The binder covers a patch on a GGDEF domain-containing protein from Pseudoalteromonas: one face of a helix near the end of the chain, where aromatic side chains lie among acidic and basic ones, together with the neighbouring loops. The structures are computed, and each gain or loss in binding is a prediction that no measurement has confirmed.

Target sequence: MIKAQHDLLNQKVFIDDLTQIYNRRYFDTHFIKIEQSALRENADCALLLIDIDYFKQYNDIYGHVQGDTVLNLVAQTITKSLQRPTDFVSRFGGEEFVVVLPHTSSKGASYVADKIKNNVIKLGILHKHSEHEFVTISIGGAILQTRENSKNTLQLADEKMYKSKFQGRNQVSF

Starting binder, a 63-residue minibinder: MSEELRRIFAFLRRWFRENPGGTETQGSKAVKREFPDADYDDPKLFRPILDYIQELIEERDRQ

Folding the sequences together gives this model.
Amino acid sequence: MIKAQHDLLNQKVFIDDLTQIYNRRYFDTHFIKIEQSALRENADCALLLIDIDYFKQYNDIYGHVQGDTVLNLVAQTITKSLQRPTDFVSRFGGEEFVVVLPHTSSKGASYVADKIKNNVIKLGILHKHSEHEFVTISIGGAILQTRENSKNTLQLADEKMYKSKFQGRNQVSF
Amino acid sequence: MSEELRRIFAFLRRWFRENPGGTETQGSKAVKREFPDADYDDPKLFRPILDYIQELIEERDRQ
């Protein structure tokens, strides 16, 4: 009974209604704990920041209802691409997702990121504005930073995501 | 704004005027061709370049 009530409260507080994945509040609450634990244990942790390429233009061309469908399909595709029960995805913003990969090296994180990217374009969702002809994503990855670095992990992932966009979108940068 | 960015922005304004159907990727490639010695791995460079290309395209498409 207490477990069922706790699960209901988690659904209301931590789940994005549209995509049914975790929301930003879940990420903000849980990532800091994972980061602190990884630093104490000297363990690897990776973070992926993901943005849907040309999503504003997609909505302008195809409408908001179709854009919501794309958000859902991308969110579910990211979820299905995660392998471990400790991995999770949150909707970080309107068209942005964040993936947390505890105990994952840069090589492991790159493999997961490439899998996500390839699985999204394989959805085959047409996008007239995109140079790739389909809905794609751009991904920035970062490995947990030590306290000797001035930049936090999320800031570094964001810079890498921007680099992916600058280099032509539909790609991963670490 | 740095002198390098100022030169790149001036180039981009001219390039999109001369290439009215230009894409974001075509603009990025044109910058790299014109300014081959710039450090495109530096976020202080590639971030404002991409932002400006997007701004130019949005202004063009609004008309």
């Amino acid at each position: 009974m207490i477990k069922a009530q706790h699960d209901l409260l988690n659904q209301k507080v931590f789940i994005d209604d549209l995509t049914q994945i975790y929301n930003r509040r879940y990420f903000d609450t849980h990532f800091i704990k994972i980061e602190q634990s990884a630093l104490r244990e000297n363990a690897d942790c990776a973070l992926l920041l993901i943005d849907i390429d040309y999503f504003k233009q997609y909505n302008d061309i195809y409408g908001h209802v179709q854009g919501d469908t794309v958000l859902n399909l991308v969110a579910q595709t990211i979820t299905k691409s995660l392998q471990r029960p400790t991995d999770f995805v949150s909707r970080f913003g309107g068209e942005e997702f964040v993936v947390v990969l505890p105990h994952t090296s840069s090589k492991g994180a790159s493999y997961v990121a490439d899998k996500i990217k390839n699985n999204v374009i394989k959805l085959g969702i047409l996008h007239k504005h995109s140079e790739h002809e389909f809905v794609t994503i751009s991904i920035g990855g970062a490995i947990l930073q030590t306290r000797e670095n001035s930049k936090n992990t999320l800031q570094l992932a964001d810079e890498k995501m921007y680099k992916s966009k600058f280099q032509g979108r539909n790609q991963v940068s670490f | 704004m740095s002198e390098e960015l100022r030169r790149i922005f001036a180039f981009l304004r001219r390039w999109f005027r001369e290439n009215p159907g230009g894409t974001e990727t075509q603009g990025s490639k044109a910058v790299k061709r014109e300014f081959p010695d710039a450090d495109y791995d530096d976020p202080k460079l590639f971030r404002p370049i991409l932002d400006y290309i997007q701004e130019l395209i949005e202004e063009r498409d609004r008309q």

The binder's third helix lies along the target's helix from Asp158 to Phe166. Its second helix and the adjoining loops also touch this helix and reach the target's loop residues Tyr54, Glu131 and Arg169. Each new design is made from, and compared with, the best so far, called the working design. Mutations always refer to the binder.

## Design 1

Ser28 to Arg and Pro43 to Val together make the modelled interaction stronger. In the second helix, Arg28 still rests on the target's Phe166 and adds a hydrogen bond to its backbone. In the third, Val43 lies against the target's Glu159, as proline did. The binder's Thr23 and Thr25 lose some of their contact with the target's Glu131. The new hydrogen bond may help, but neither mutation is tested alone. Both enter the working design.

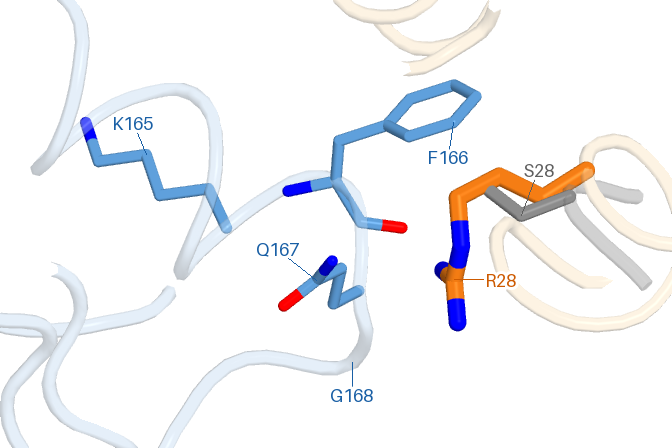
Ser28 to Arg, with the old side chain in gray, the new one in orange and the target's Lys165, Phe166, Gln167 and Gly168 in blue. Throughout, dashed lines are the polar contacts of just the one model drawn; only those that persist from model to model count as bonds in the text.

## Design 2

Arg28 to Gln with Phe46 to Gln is predicted to be severely damaging. No reliable binding arrangement emerges, so there are no new contacts to read. Arg28 had gripped the target's Phe166, and Phe46, in the third helix, had nestled against the target's Tyr162, Lys163 and Phe166. Glutamine offers neither arginine's reach nor an aromatic face, and either loss could matter.

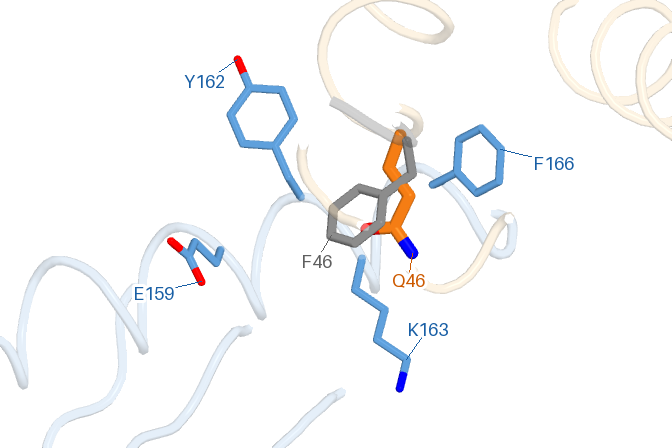
Phe46 to Gln, shown with the target's Glu159, Tyr162, Lys163 and Phe166.

## Design 3

With Arg47 to His, the modelled interaction gets weaker. This third-helix position still touches the target's Tyr162 but loses its salt bridge to the target's Asp158. Histidine is shorter and usually uncharged, which probably makes it a poor partner for that carboxylate. Arg47 stays.

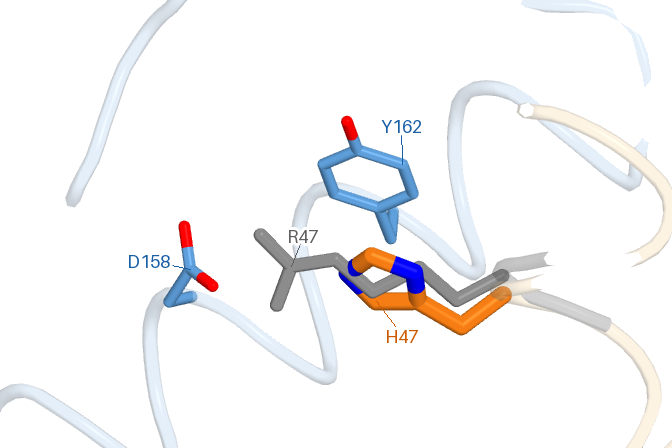
Arg47 to His, beside the target's Asp158 and Tyr162.

## Design 4

Combining Asp41 to Leu and Glu58 to Asp makes the modelled interaction far weaker, and the binder's placement becomes uncertain. Asp41, in the loop before the third helix, had formed a salt bridge with the target's Lys163, which leucine cannot do. Glu58, in the third helix, had only grazed the target's Lys56. Asp41 is the likelier cause, though this design cannot separate them.

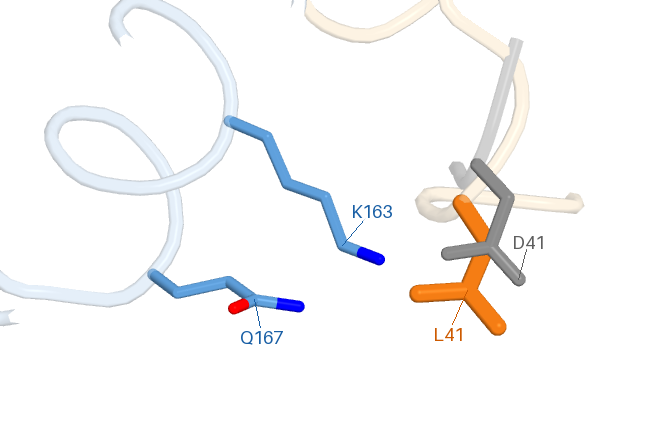
Asp41 to Leu, near the target's Lys163 and Gln167.

## Design 5

Phe46 to Tyr is predicted to be advantageous. The ring keeps its place against the target's Tyr162, Lys163 and Phe166, while the added hydroxyl allows a hydrogen bond to the backbone of the target's Glu159. The gain seems to come from adding a polar contact without sacrificing packing. Tyr46 joins the working design.

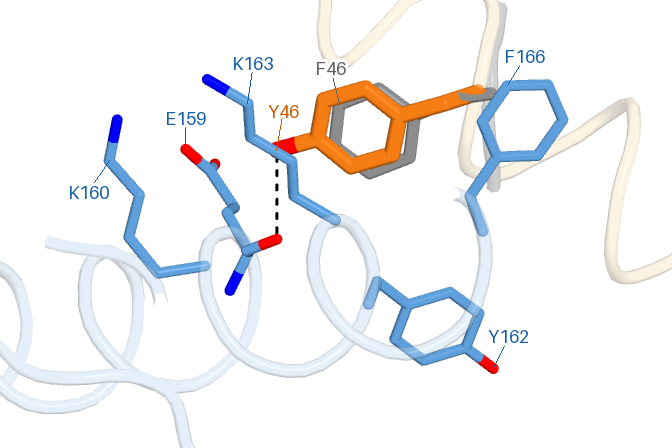
Phe46 to Tyr, among the target's Glu159, Lys160, Tyr162, Lys163 and Phe166.

## Design 6

Arg47 to His, now alongside Tyr46, is predicted to be very damaging. Again the contact with the target's Tyr162 survives and the salt bridge to its Asp158 disappears. The contacts do not show why the penalty is larger this time.

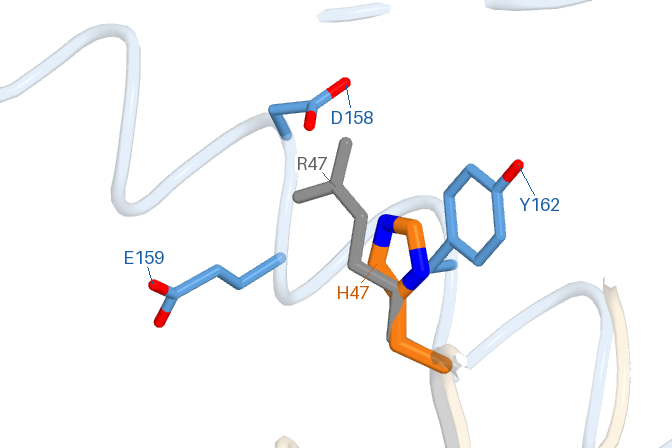
Arg47 to His, with the target's Asp158, Glu159 and Tyr162.

## Design 7

The modelled interaction weakens when Lys32 to Met is paired with Asp51 to Glu. In the second helix, Lys32 had leaned on the target's Phe166, whereas methionine finds no lasting contact. In the third, Glu51 still touches the target's Tyr162 but lacks aspartate's hydrogen bond to it. Even a mutation that preserves charge can misplace a hydrogen-bonding group, although either change could be responsible here. Neither is kept.

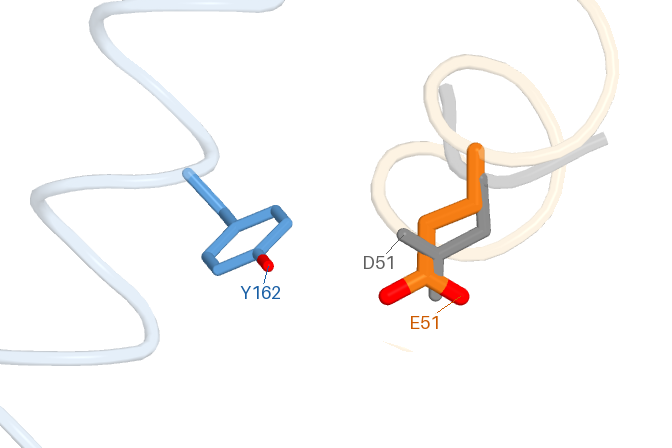
Asp51 to Glu, next to the target's Tyr162.

## Design 8

Tyr46 to Asp leaves the modelled interaction much weaker. Aspartate touches only the target's Phe166, giving up the packing against Tyr162 and Lys163 and the hydrogen bond to Glu159. The binder also shifts: its Glu24 leaves the target's Tyr54, and its Asp51 no longer hydrogen-bonds to the target's Tyr162. These wider losses suggest that a large ring at position 46 helps seat the whole binder.

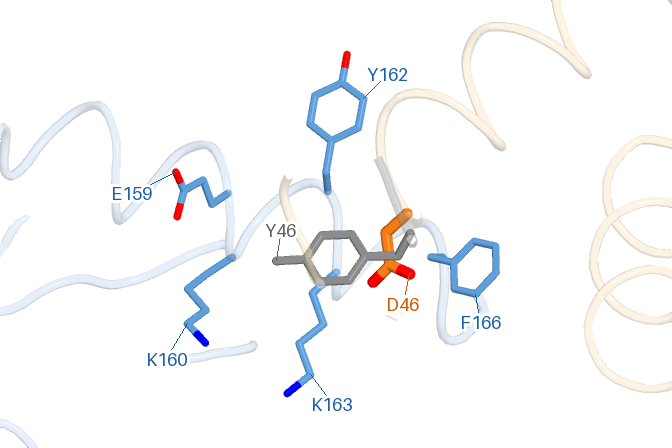
Tyr46 to Asp, shown with the target's Glu159, Lys160, Tyr162, Lys163 and Phe166.

## Design 9

Tyr40 to Glu is predicted to be highly damaging, and the model cannot place the binder with confidence. This loop tyrosine had packed against the target's Phe166. A carboxylate is probably a poor neighbour for that nonpolar ring, and the tyrosine may also have supported its own loop.

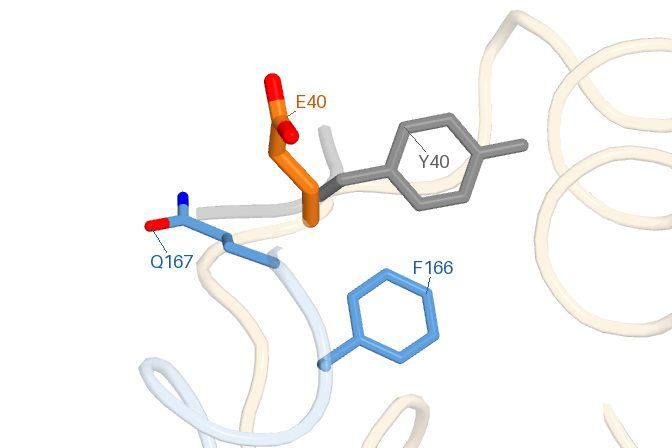
Tyr40 to Glu, near the target's Phe166 and Gln167.

## Design 10

Asp41 to Leu, on its own, makes the modelled interaction far weaker. The salt bridge to the target's Lys163 is gone, and leucine merely brushes that residue and Gln167. New packing between the binder's Glu58 and the target's Lys56 does not compensate. This supports the suspicion from Design 4 that the loop needs its aspartate.

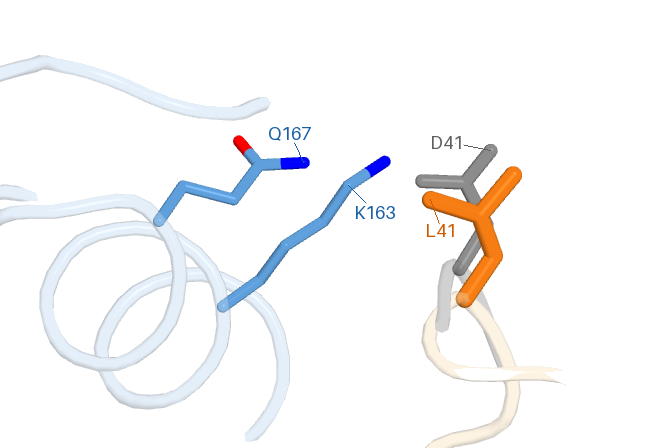
Asp41 to Leu, with the target's Lys163 and Gln167.

## Design 11

Val43 to Tyr is predicted to be tolerated, with essentially no change in binding. Tyrosine rests on the target's Glu159 just as valine does. The site appears to have room for a larger side chain without rewarding it, so the working design keeps Val43.

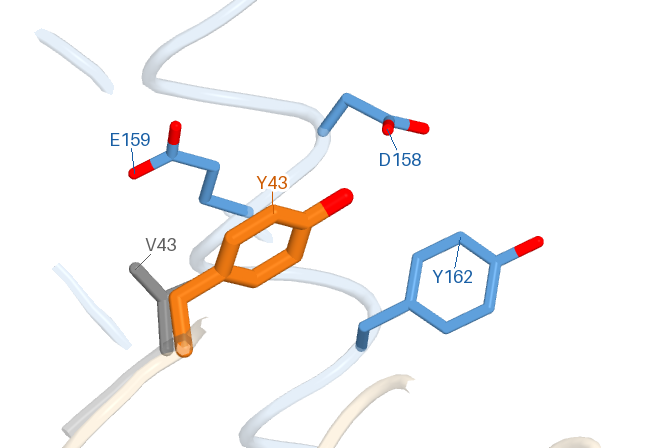
Val43 to Tyr, beside the target's Asp158, Glu159 and Tyr162.

## Design 12

For Gln54 to Glu, in the binder's third helix, the prediction is severe damage. Glutamine had hardly reached the target's Arg169, while glutamate forms a salt bridge with it. Elsewhere, the binder's Asp41 gains packing on the target's Lys163, its Arg28 comes close to the like-charged Arg169, and its Glu24 loses packing on the target's Tyr54. The new charge may disturb this cluster, but the contacts do not fully explain so large a loss. A salt bridge alone does not guarantee a better design.

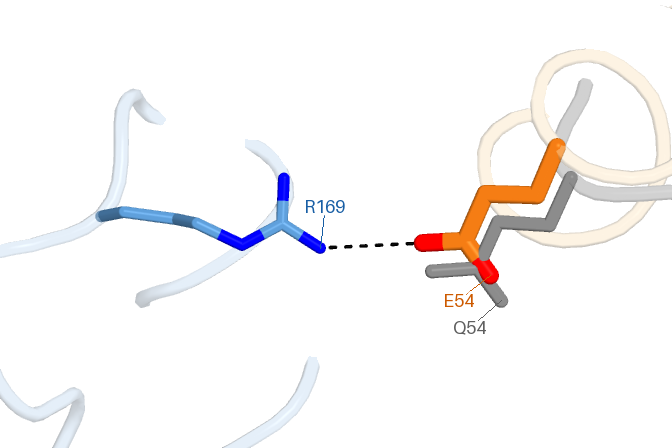
Gln54 to Glu, next to the target's Arg169.

## Design 13

With Glu24 to Asp and Arg47 to Met, the modelled interaction gets far weaker, and no dependable arrangement is found. Glu24, in the second helix, had hydrogen-bonded to the target's Tyr54 and formed a salt bridge with its Arg169. Aspartate may be too short for that role, while methionine lacks the charge that paired position 47 with the target's Asp158.

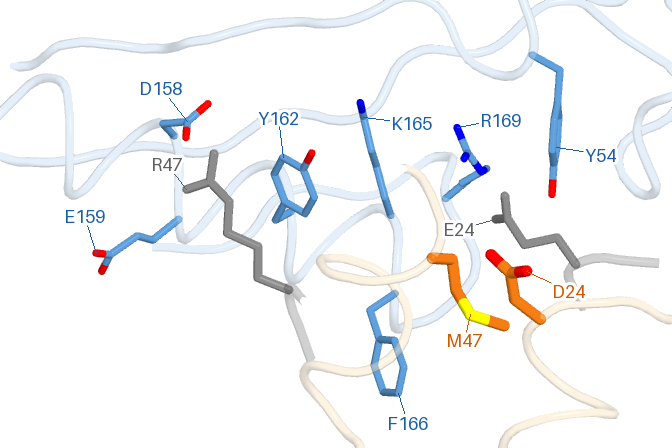
Glu24 to Asp and Arg47 to Met, overlaid on the working design's binding position, with the target's Tyr54, Asp158, Glu159, Tyr162, Lys165, Phe166 and Arg169.

## Design 14

Arg47 to Met alone is predicted to be damaging. Like histidine, methionine keeps contact with the target's Tyr162 but loses the salt bridge to Asp158, and added packing of the binder's Asp41 on the target's Lys163 does not offset this. Both replacements point to the value of arginine's charge. The loss is milder than in Design 13, suggesting that shortening Glu24 contributed there.

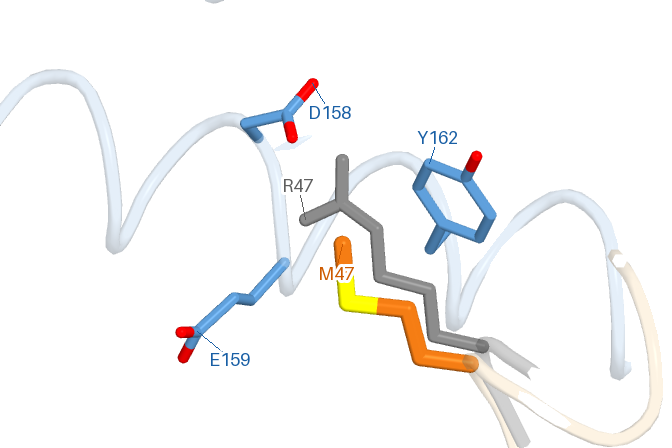
Arg47 to Met, with the target's Asp158, Glu159 and Tyr162.

## Design 15

Thr25 to Ala strengthens the modelled interaction. This second-helix position trades a hydrogen bond to the target's Glu131 for simple packing against it. The binder's Arg28 now forms a salt bridge with Glu131, despite also lying near the target's positive Arg169. Plausibly, the smaller side chain frees the glutamate for a better partner. Ala25 is carried forward.

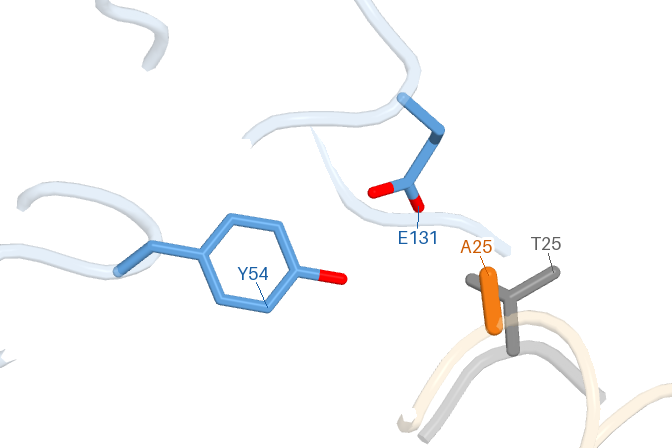
Thr25 to Ala, near the target's Tyr54 and Glu131.

## Design 16

Val43 to Gln makes the modelled interaction weaker. Glutamine packs against the target's Glu159, as valine and tyrosine do, so the contacts leave the difference unexplained. A flexible, polar side chain may simply offer a less useful packing surface. Val43 stays.

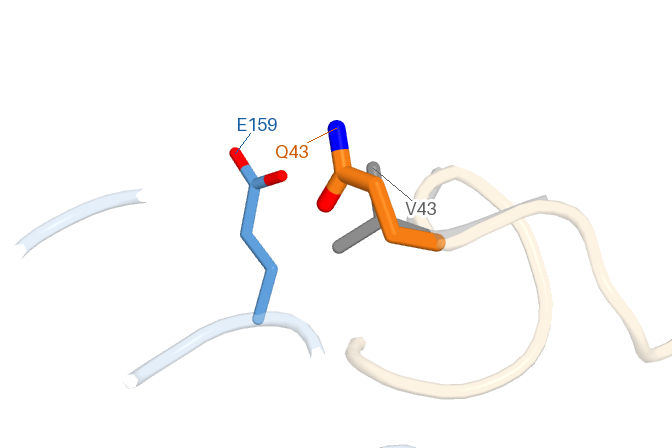
Val43 to Gln, beside the target's Glu159.

## What the target favors

Design 15 is the best overall, carrying Thr25 to Ala, Ser28 to Arg, Pro43 to Val and Phe46 to Tyr. Its interface is modelled with confidence, and its predicted binding is far stronger than that of the starting binder.

Final sequence: MSEELRRIFAFLRRWFRENPGGTEAQGRKAVKREFPDADYDDVKLYRPILDYIQELIEERDRQ

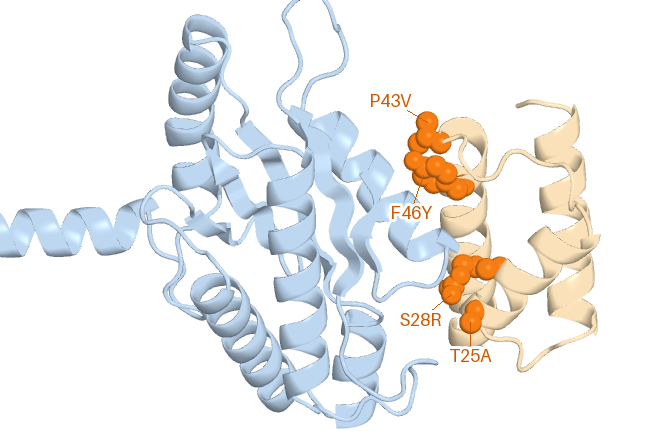
The final complex, with the target in pale blue, the binder in pale orange and the side chains that differ from the start as orange spheres.

The predictions favor a binder that wraps the target's Tyr162 and Phe166. Binder position 46 suits an aromatic ring, preferably tyrosine, which also bonds to the backbone of the target's Glu159. The binder's Tyr40, Lys32, Ile49 and Leu50 complete the packing, although the last two were never varied, and its Asp51 hydrogen-bonds to Tyr162.

Around this centre, they favor matched charges: the binder's Arg47 with the target's Asp158, Asp41 with Lys163, and probably the full length of Glu24 with Arg169. A small alanine at binder position 25 goes well with Arg28, which in the final model links the target's Glu131, Tyr54 and Phe166. Binder position 43 accepts valine or tyrosine more readily than glutamine.

The predictions argue against acidic side chains at binder positions 40, 46 and 54, and against giving up the charges at 41 and 47.